# Fitting a minibinder to a Panacea domain protein

How can a small, acidic helical protein grip a surface where charged side chains lie among exposed hydrophobic ones? It must cover the oily patches without stranding charges away from water. That is the problem posed to this 71-residue minibinder by its target, an antitoxin SocA-like Panacea domain-containing protein from Terriglobia. The structures and binding effects described here, however plausible, are computed predictions, not measurements.

Target sequence: MEQMIVDDLIPAIVTWIEEQGSCATKTKLLKLLYLFDVEYYRQHRSTFTGFGWKFLHLGPWAAEYDPALSSLLARGVLFEQRSSSPEYDTAFLRPVEHSDAGCLFGNVKDECVLLGVLKRWGTRTTGEILNYVYFQTEPMEAGIRNEPLDFSLIAPARPVVYSRSSSGKSPAEIRKLRAKFERQQAEKKGNQPRPFKFTRPKYDEEYFEAMGKIETA

Starting binder: NVDFEDLSSAEAIDLASTNMAIQAEQLSEEEFLAQLEDLLEIVLDNDEPLDDSVVDIIYRLFDVFDEYEDQ

In silico complex, binder last:
Amino acid sequence: MEQMIVDDLIPAIVTWIEEQGSCATKTKLLKLLYLFDVEYYRQHRSTFTGFGWKFLHLGPWAAEYDPALSSLLARGVLFEQRSSSPEYDTAFLRPVEHSDAGCLFGNVKDECVLLGVLKRWGTRTTGEILNYVYFQTEPMEAGIRNEPLDFSLIAPARPVVYSRSSSGKSPAEIRKLRAKFERQQAEKKGNQPRPFKFTRPKYDEEYFEAMGKIETA
Amino acid sequence: NVDFEDLSSAEAIDLASTNMAIQAEQLSEEEFLAQLEDLLEIVLDNDEPLDDSVVDIIYRLFDVFDEYEDQ
């Protein structure tokens, strides 16, 4: 059951990264899964993946990851694209078919927990993510090398408090603003629902050489 | 290191819409309505193109607004 969920999650993350014009290394993907489990735990007091996260030499690691990734590669859901530069021997993960992250969850809250992690970290280099993961996440704060990480140290989520300076908000004013917004969207693309849409970027050897340099720098 | 204080207007709208969607179930009706109005005012005052995910999130927030009006 958790394997099927991870089998859909990983391709959705890799798809998102590719749609942003960025790249996914094996290490970057693992750390993004960890960060998603951290933020998911903040909301739900359980991890999404159910991985047994442990403190190894590069911070959070899970034994479940390599088999899950190998299965996706063997089944042709993902493939590896290597840098053409001998100086930057980096392999990037790419999806064979783009998948829609919005279809993975049955609710907008969980979809946005994932999108929040991806928007903050998904286009960062592996090194930037490693530094944050190692030094600035709650399970690592009291982590003991080679032992399980304790996610219970994560404080529960609290709503963001906004300063309220206006009169009581009127549903009528919201309906007016909504109508303006919907009119703008209809003028742009018509009145059809807007699913998340992903298109496969066309990448060449020069692109992958440059990304390999950035990821190893 | 990520510096959130250097976010563009579009990036700020993106973060605000995402955070509102995450916390919407924890807000009172009054808090939700106030935040939705503020978000829409910022969005409509912005001249930059919105990411499709932001538009989708806003439509999802409209569904929550409709639920409150049906009560």

Each round mutates the working design, the best binder so far. Mutated residues always belong to the binder, and the partners they touch to the target.

## Round 1: Q26R+V54N

Binder Gln26 hydrogen-bonds to target Gln43, while Val54 grazes Lys119. Could Q26R+V54N boost binding?

Yes, predicted binding rises sharply, and this becomes the working design. Arg26 forms a salt bridge with Glu39, despite nearby target Arg42, and Asn54 stays peripheral. Binder Ala21 gains a backbone hydrogen bond to Val113, so a resettling of the first helix may matter alongside the new charge.

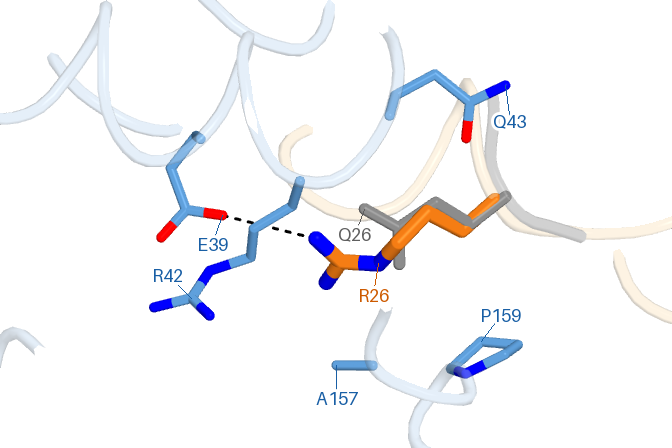
Q26R beside target Glu39, Arg42 and Gln43, with the old side chain gray, the new one orange and target residues blue. These views use one predicted model apiece and draw its polar contacts as dashes; the description keeps to bonds found in a majority of the models.

## Round 2: E30R+L40F+L50N+V64I

Glu30 skims Ser166, Leu40 rests on Leu177, Leu50 on Phe181, and Val64 on Val108 and Lys109. Does E30R+L40F+L50N+V64I hold the target more firmly?

No, much less firmly in the prediction. Arg30 finds no lasting partner, Phe40 adds Phe181, Ile64 keeps the same neighbors, and Asn50 trades Phe181 for a hydrogen bond to Gln185. Losing a hydrophobic contact or crowding the interface could be responsible.

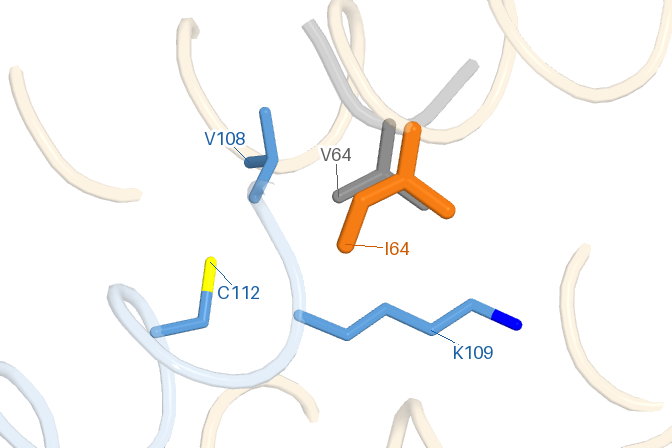
V64I beside target Val108, Lys109 and Cys112.

## Round 3: A21S+I22V+D38P

Ala21 meets Cys112 and Val113, Ile22 lies against Glu39, Gly116, Val117 and Arg120, and Asp38 makes only glancing contacts. Does A21S+I22V+D38P leave affinity intact?

No, computed affinity drops steeply. Ser21 lacks the backbone bond to Val113, the shorter Val22 hardly reaches the target, and Pro38 only brushes Arg164. Proline may also distort the binder's second helix, since it cannot donate a backbone hydrogen bond.

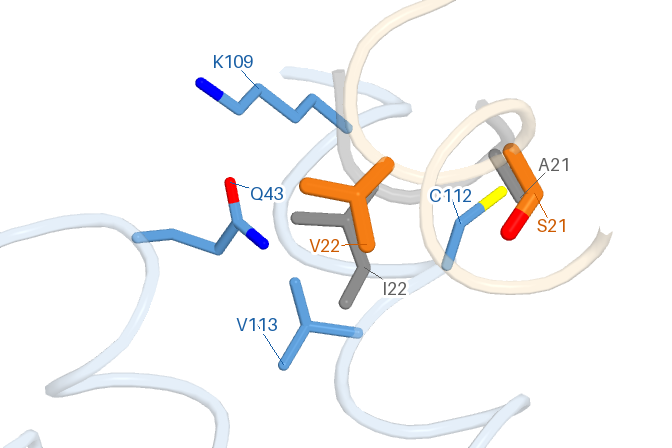
I22V and A21S with target Gln43, Lys109, Cys112 and Val113.

## Round 4: A34G+E37D+F65Y

Ala34 touches Lys169, Glu37 meets Lys169, Glu173 and Leu177, and Phe65 covers Pro171, Ile174 and Arg175. Could A34G+E37D+F65Y strengthen binding?

No, binding is expected to weaken greatly. Asp37 gains a salt bridge to Lys169 and Tyr65 a hydrogen bond to the Pro171 backbone, so the contacts explain little. Gly34 may destabilize its helix, or the tyrosine hydroxyl may be costly to bury.

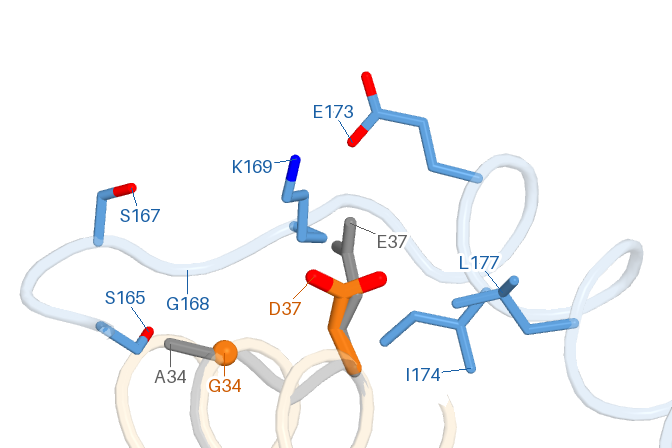
E37D and A34G near target Lys169, Glu173 and Ile174.

## Round 5: Q23N+E25P+L33F+R60K

Gln23 bonds to the Val160 backbone, and Glu25 bonds to Gln43 and Asn107 but sits near acidic Asp110. Leu33 touches Ile174, and Arg60 pairs with Glu111. Is the target held more firmly after Q23N+E25P+L33F+R60K?

Yes, the modelled grip is firmer, and all four mutations carry forward. Pro25 nestles against Gln43, Lys109 and Val113, Phe33 adds Pro171, and Lys60 keeps the salt bridge while adding Val108 and Cys112. Better packing and less repulsion plausibly outweigh Asn23's lost bond. Binder Arg26 also parts from Glu39, suggesting that bridge is dispensable.

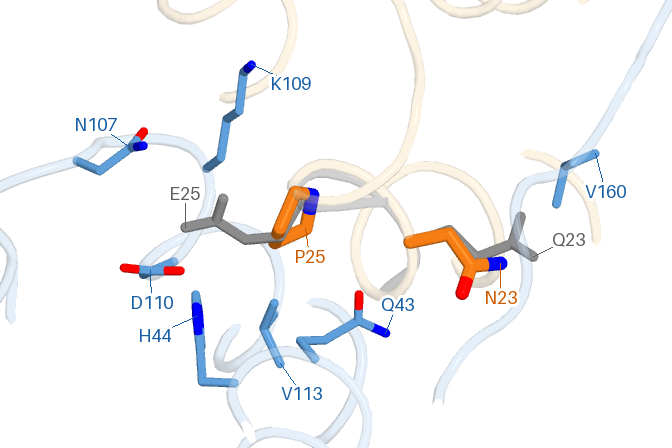
E25P and Q23N among target Gln43, Lys109, Asp110, Val113 and Val160.

## Round 6: S53Y+F62D

Ser53 hydrogen-bonds to Lys119, and Phe62 leans on Arg178 and Phe181. Does affinity survive S53Y+F62D?

No, predicted affinity falls heavily. Tyr53 reaches Trp16 and Gln20 but loses the hydrogen bond. Asp62 pairs with Arg178, yet leaves Phe181 and lies near acidic Glu182, probably a poor exchange for hydrophobic packing.

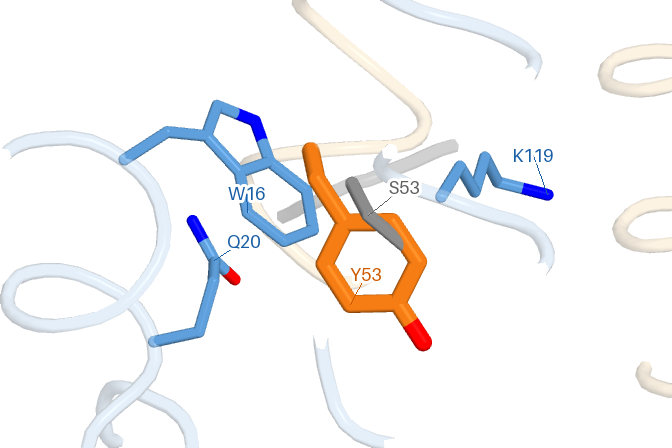
S53Y with target Trp16, Gln20 and Lys119.

## Round 7: E31D+I58E+K60H

Glu31 grazes Val161, Ile58 sits against Phe181, and Lys60 bridges to Glu111. Could E31D+I58E+K60H improve binding?

No, computed binding is far weaker. Asp31 remains marginal, Glu58 puts a charge against the Phe181 ring, and His60 offers Glu111 a hydrogen bond in place of the salt bridge. Either of the last two changes could be costly.

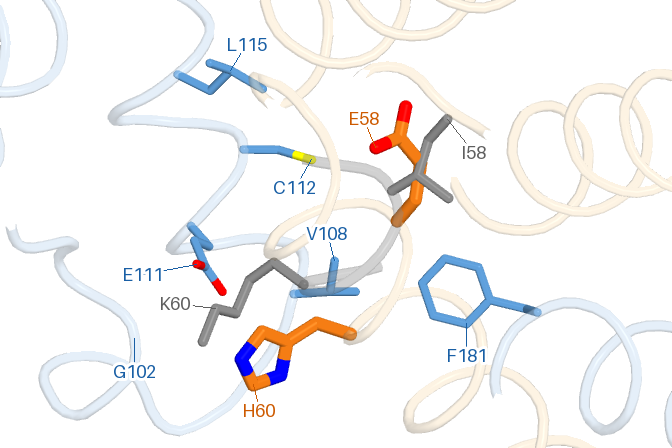
K60H and I58E with target Val108, Glu111 and Phe181.

## Round 8: R26F+A34T+S53D+F62H

Arg26 lies along Gln43, Ala157 and Arg158, and Ala34 now lacks a stable partner. Ser53 bonds to Lys119, while Phe62 covers Arg178 and Phe181. Does R26F+A34T+S53D+F62H tighten the hold?

No, the predicted hold is looser. Phe26 reaches Pro159, Thr34 skims the target, and Asp53 loses the hydrogen bond. His62 keeps both neighbors, but its more polar ring may suit them less.

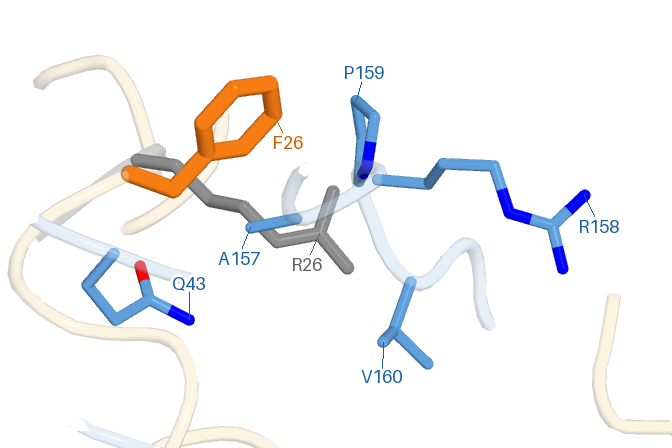
R26F beside target Gln43, Ala157, Arg158 and Pro159.

## Round 9: V64F+E67Y

Val64 touches Val108 and Lys109, and Glu67 also meets Val108. Is affinity preserved with V64F+E67Y?

No, modelled affinity drops sharply. Phe64 keeps the same partners, Tyr67 scarcely reaches Val108, and binder Asp51 and Asp52 lose their salt bridges. Extra bulk may be nudging the binder out of position.

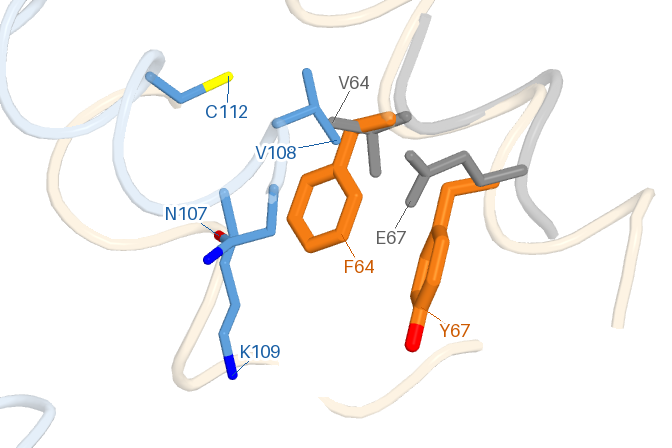
V64F and E67Y near target Asn107, Val108 and Lys109.

## Round 10: A24V+A34D

Ala24 rests on Lys109, while Ala34 has no regular contact. Could A24V+A34D boost binding?

No, predicted binding stays about level, and the working design stands. Val24 adds Cys112, and Asp34 only brushes the target loop around Gly168. Both changes appear to be accommodated without adding much.

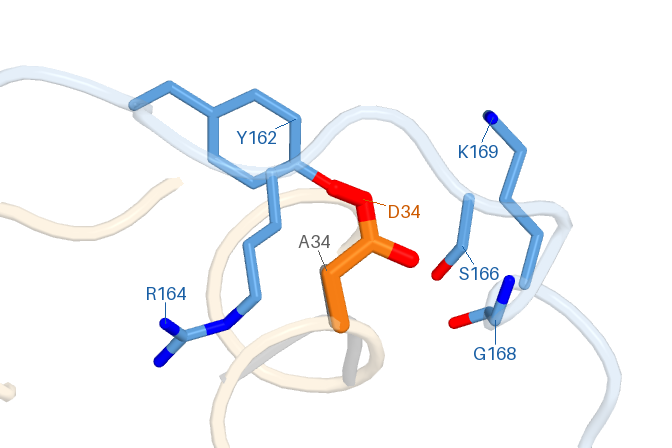
A34D near target Tyr162, Ser166, Gly168 and Lys169.

## Round 11: I22L+L44D+D63Q

Ile22 fits against Glu39 and Gly116, Leu44 against Leu177, Lys180 and Phe181, and Asp63 grazes Val108. Does I22L+L44D+D63Q secure the target more firmly?

No, about as firmly by prediction, so the mutations are not kept. Leu22 adds Val117, and Gln63 settles onto Val108. Asp44 gives up Phe181 but forms a salt bridge with Lys180, so gains and losses may cancel.

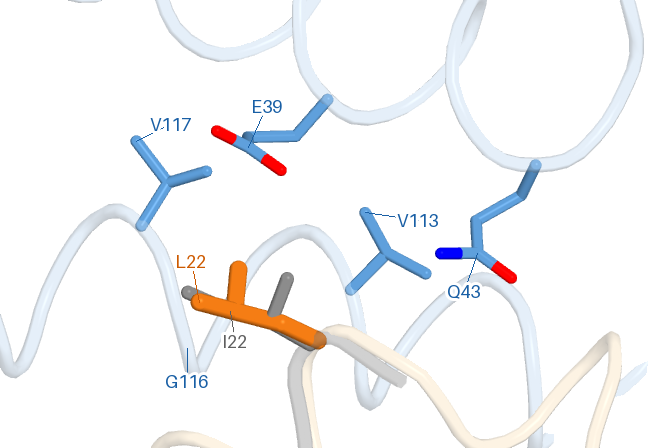
I22L with target Glu39, Gln43, Gly116 and Val117.

## Round 12: I22L+F62L

Ile22 again starts beside Glu39 and Gly116, and Phe62 beside Arg178 and Phe181. Does I22L+F62L leave affinity intact?

Yes, computed affinity is essentially intact, though the working design is unchanged. Leu22 adds Val117, and Leu62 retains both partners. Set against the aspartate and histidine variants, this suggests that position 62 needs hydrophobicity more than a ring.

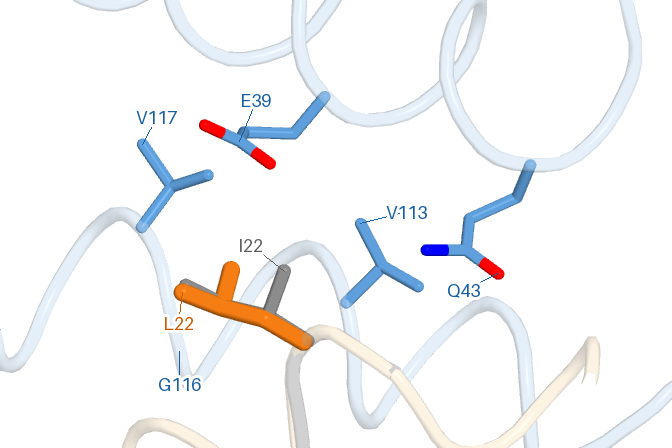
I22L among target Glu39, Val113, Gly116 and Val117.

## Round 13: T18I+A21S+D38Y

Thr18 touches Gly116 and Arg120, Ala21 meets Cys112 and Val113, and Asp38 bonds to Arg164 and Ser165. Could T18I+A21S+D38Y strengthen binding?

Yes, predicted binding improves, and all three join the working design. Ile18 lies against Lys119 and Arg120, and Ser21 adds a hydrogen bond to the Cys112 backbone. Tyr38 spreads over Tyr162, Ser163 and Arg164, while binder Asp45 takes over the Arg164 salt bridge. The gain may be shared, and it hints that A21S's companions caused the loss in round 3.

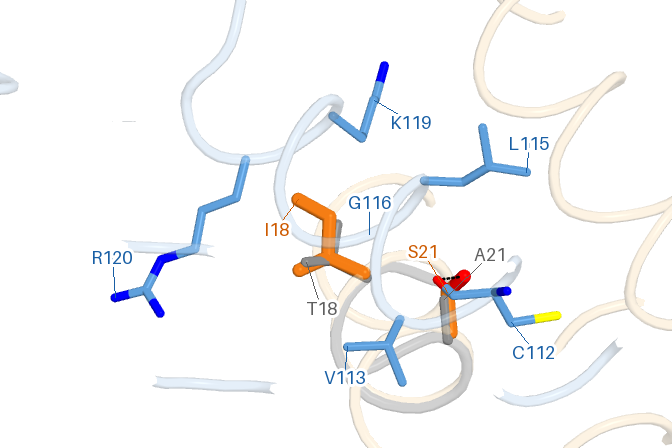
A21S and T18I with target Cys112, Val113, Lys119 and Arg120.

## Round 14: F4I+E37D

Phe4 rests on Tyr162, and Glu37 sits near the like charge of Glu173. Does F4I+E37D make the grip firmer?

No, the modelled grip is much the same, and neither mutation is kept. Ile4 still meets Tyr162. Asp37 escapes the repulsion but makes only faint contacts, suggesting that little is at stake there.

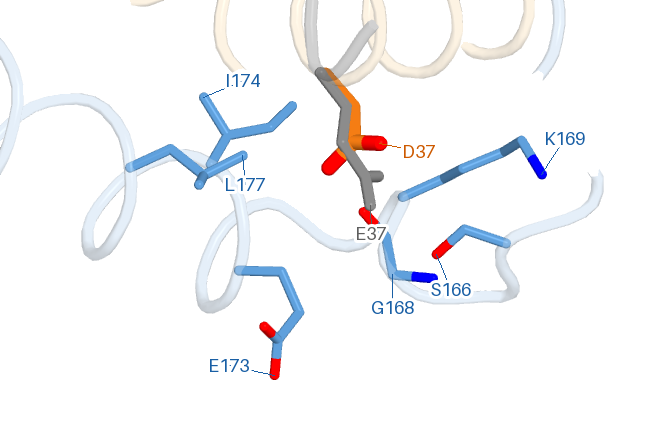
E37D near target Gly168, Glu173, Ile174 and Leu177.

## Round 15: E31Q+I58A

Glu31 now lies against Val161, and Ile58 against Phe181. Does affinity hold up under E31Q+I58A?

No, predicted affinity falls steeply. The complex cannot be modelled reliably, so the new contacts are unknown. One possibility is that alanine leaves a cavity beside target Phe181 or within the binder itself.

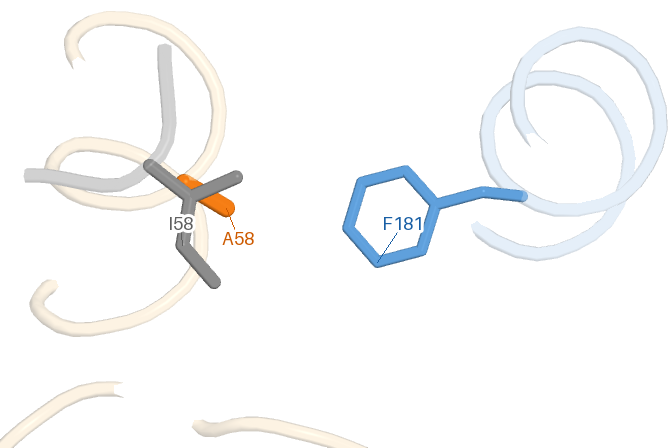
I58A with target Phe181.

## What does this target want from a binder?

The best design comes from round 13 and carries T18I+A21S+Q23N+E25P+Q26R+L33F+D38Y+V54N+R60K. Its interface is confidently modelled, and it is predicted to bind far better than the starting binder.

Final binder: NVDFEDLSSAEAIDLASINMSINAPRLSEEEFFAQLEYLLEIVLDNDEPLDDSNVDIIYKLFDVFDEYEDQ

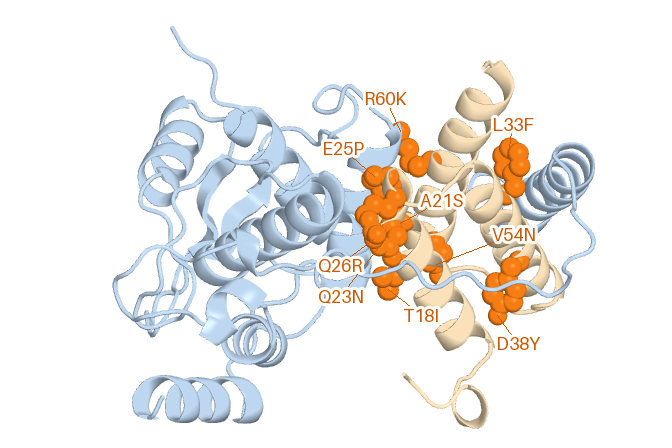
The final complex, with the target pale blue, the binder pale orange and side chains that differ from the start as orange spheres.

Because the mutations come in groups, preferences at single positions are inferences. The predictions favor hydrophobic cover for target Ile174, Leu177 and Phe181, supplied by binder residues including Phe33, Leu40, Leu50, Ile58, Phe62 and Phe65. Leucine also appears to serve at 62.

On the binder's first helix, they favor isoleucine at 18, a small hydrogen-bonding serine at 21, isoleucine or leucine at 22 and proline at 25, followed by Arg26 reaching toward the target's loop. Binder Tyr38 covers a further stretch of that loop. Around these contacts, binder Lys60 pairs with Glu111, and binder acids meet target Lys119, Arg164, Arg175 and Arg178.

The predictions disfavor designs with charged or tiny residues at binder position 58, polar ones at 50 or 62, extra bulk at 64, or glycine or proline within the second helix. A new salt bridge or hydrogen bond is no assurance of better predicted binding, especially when it costs hydrophobic packing.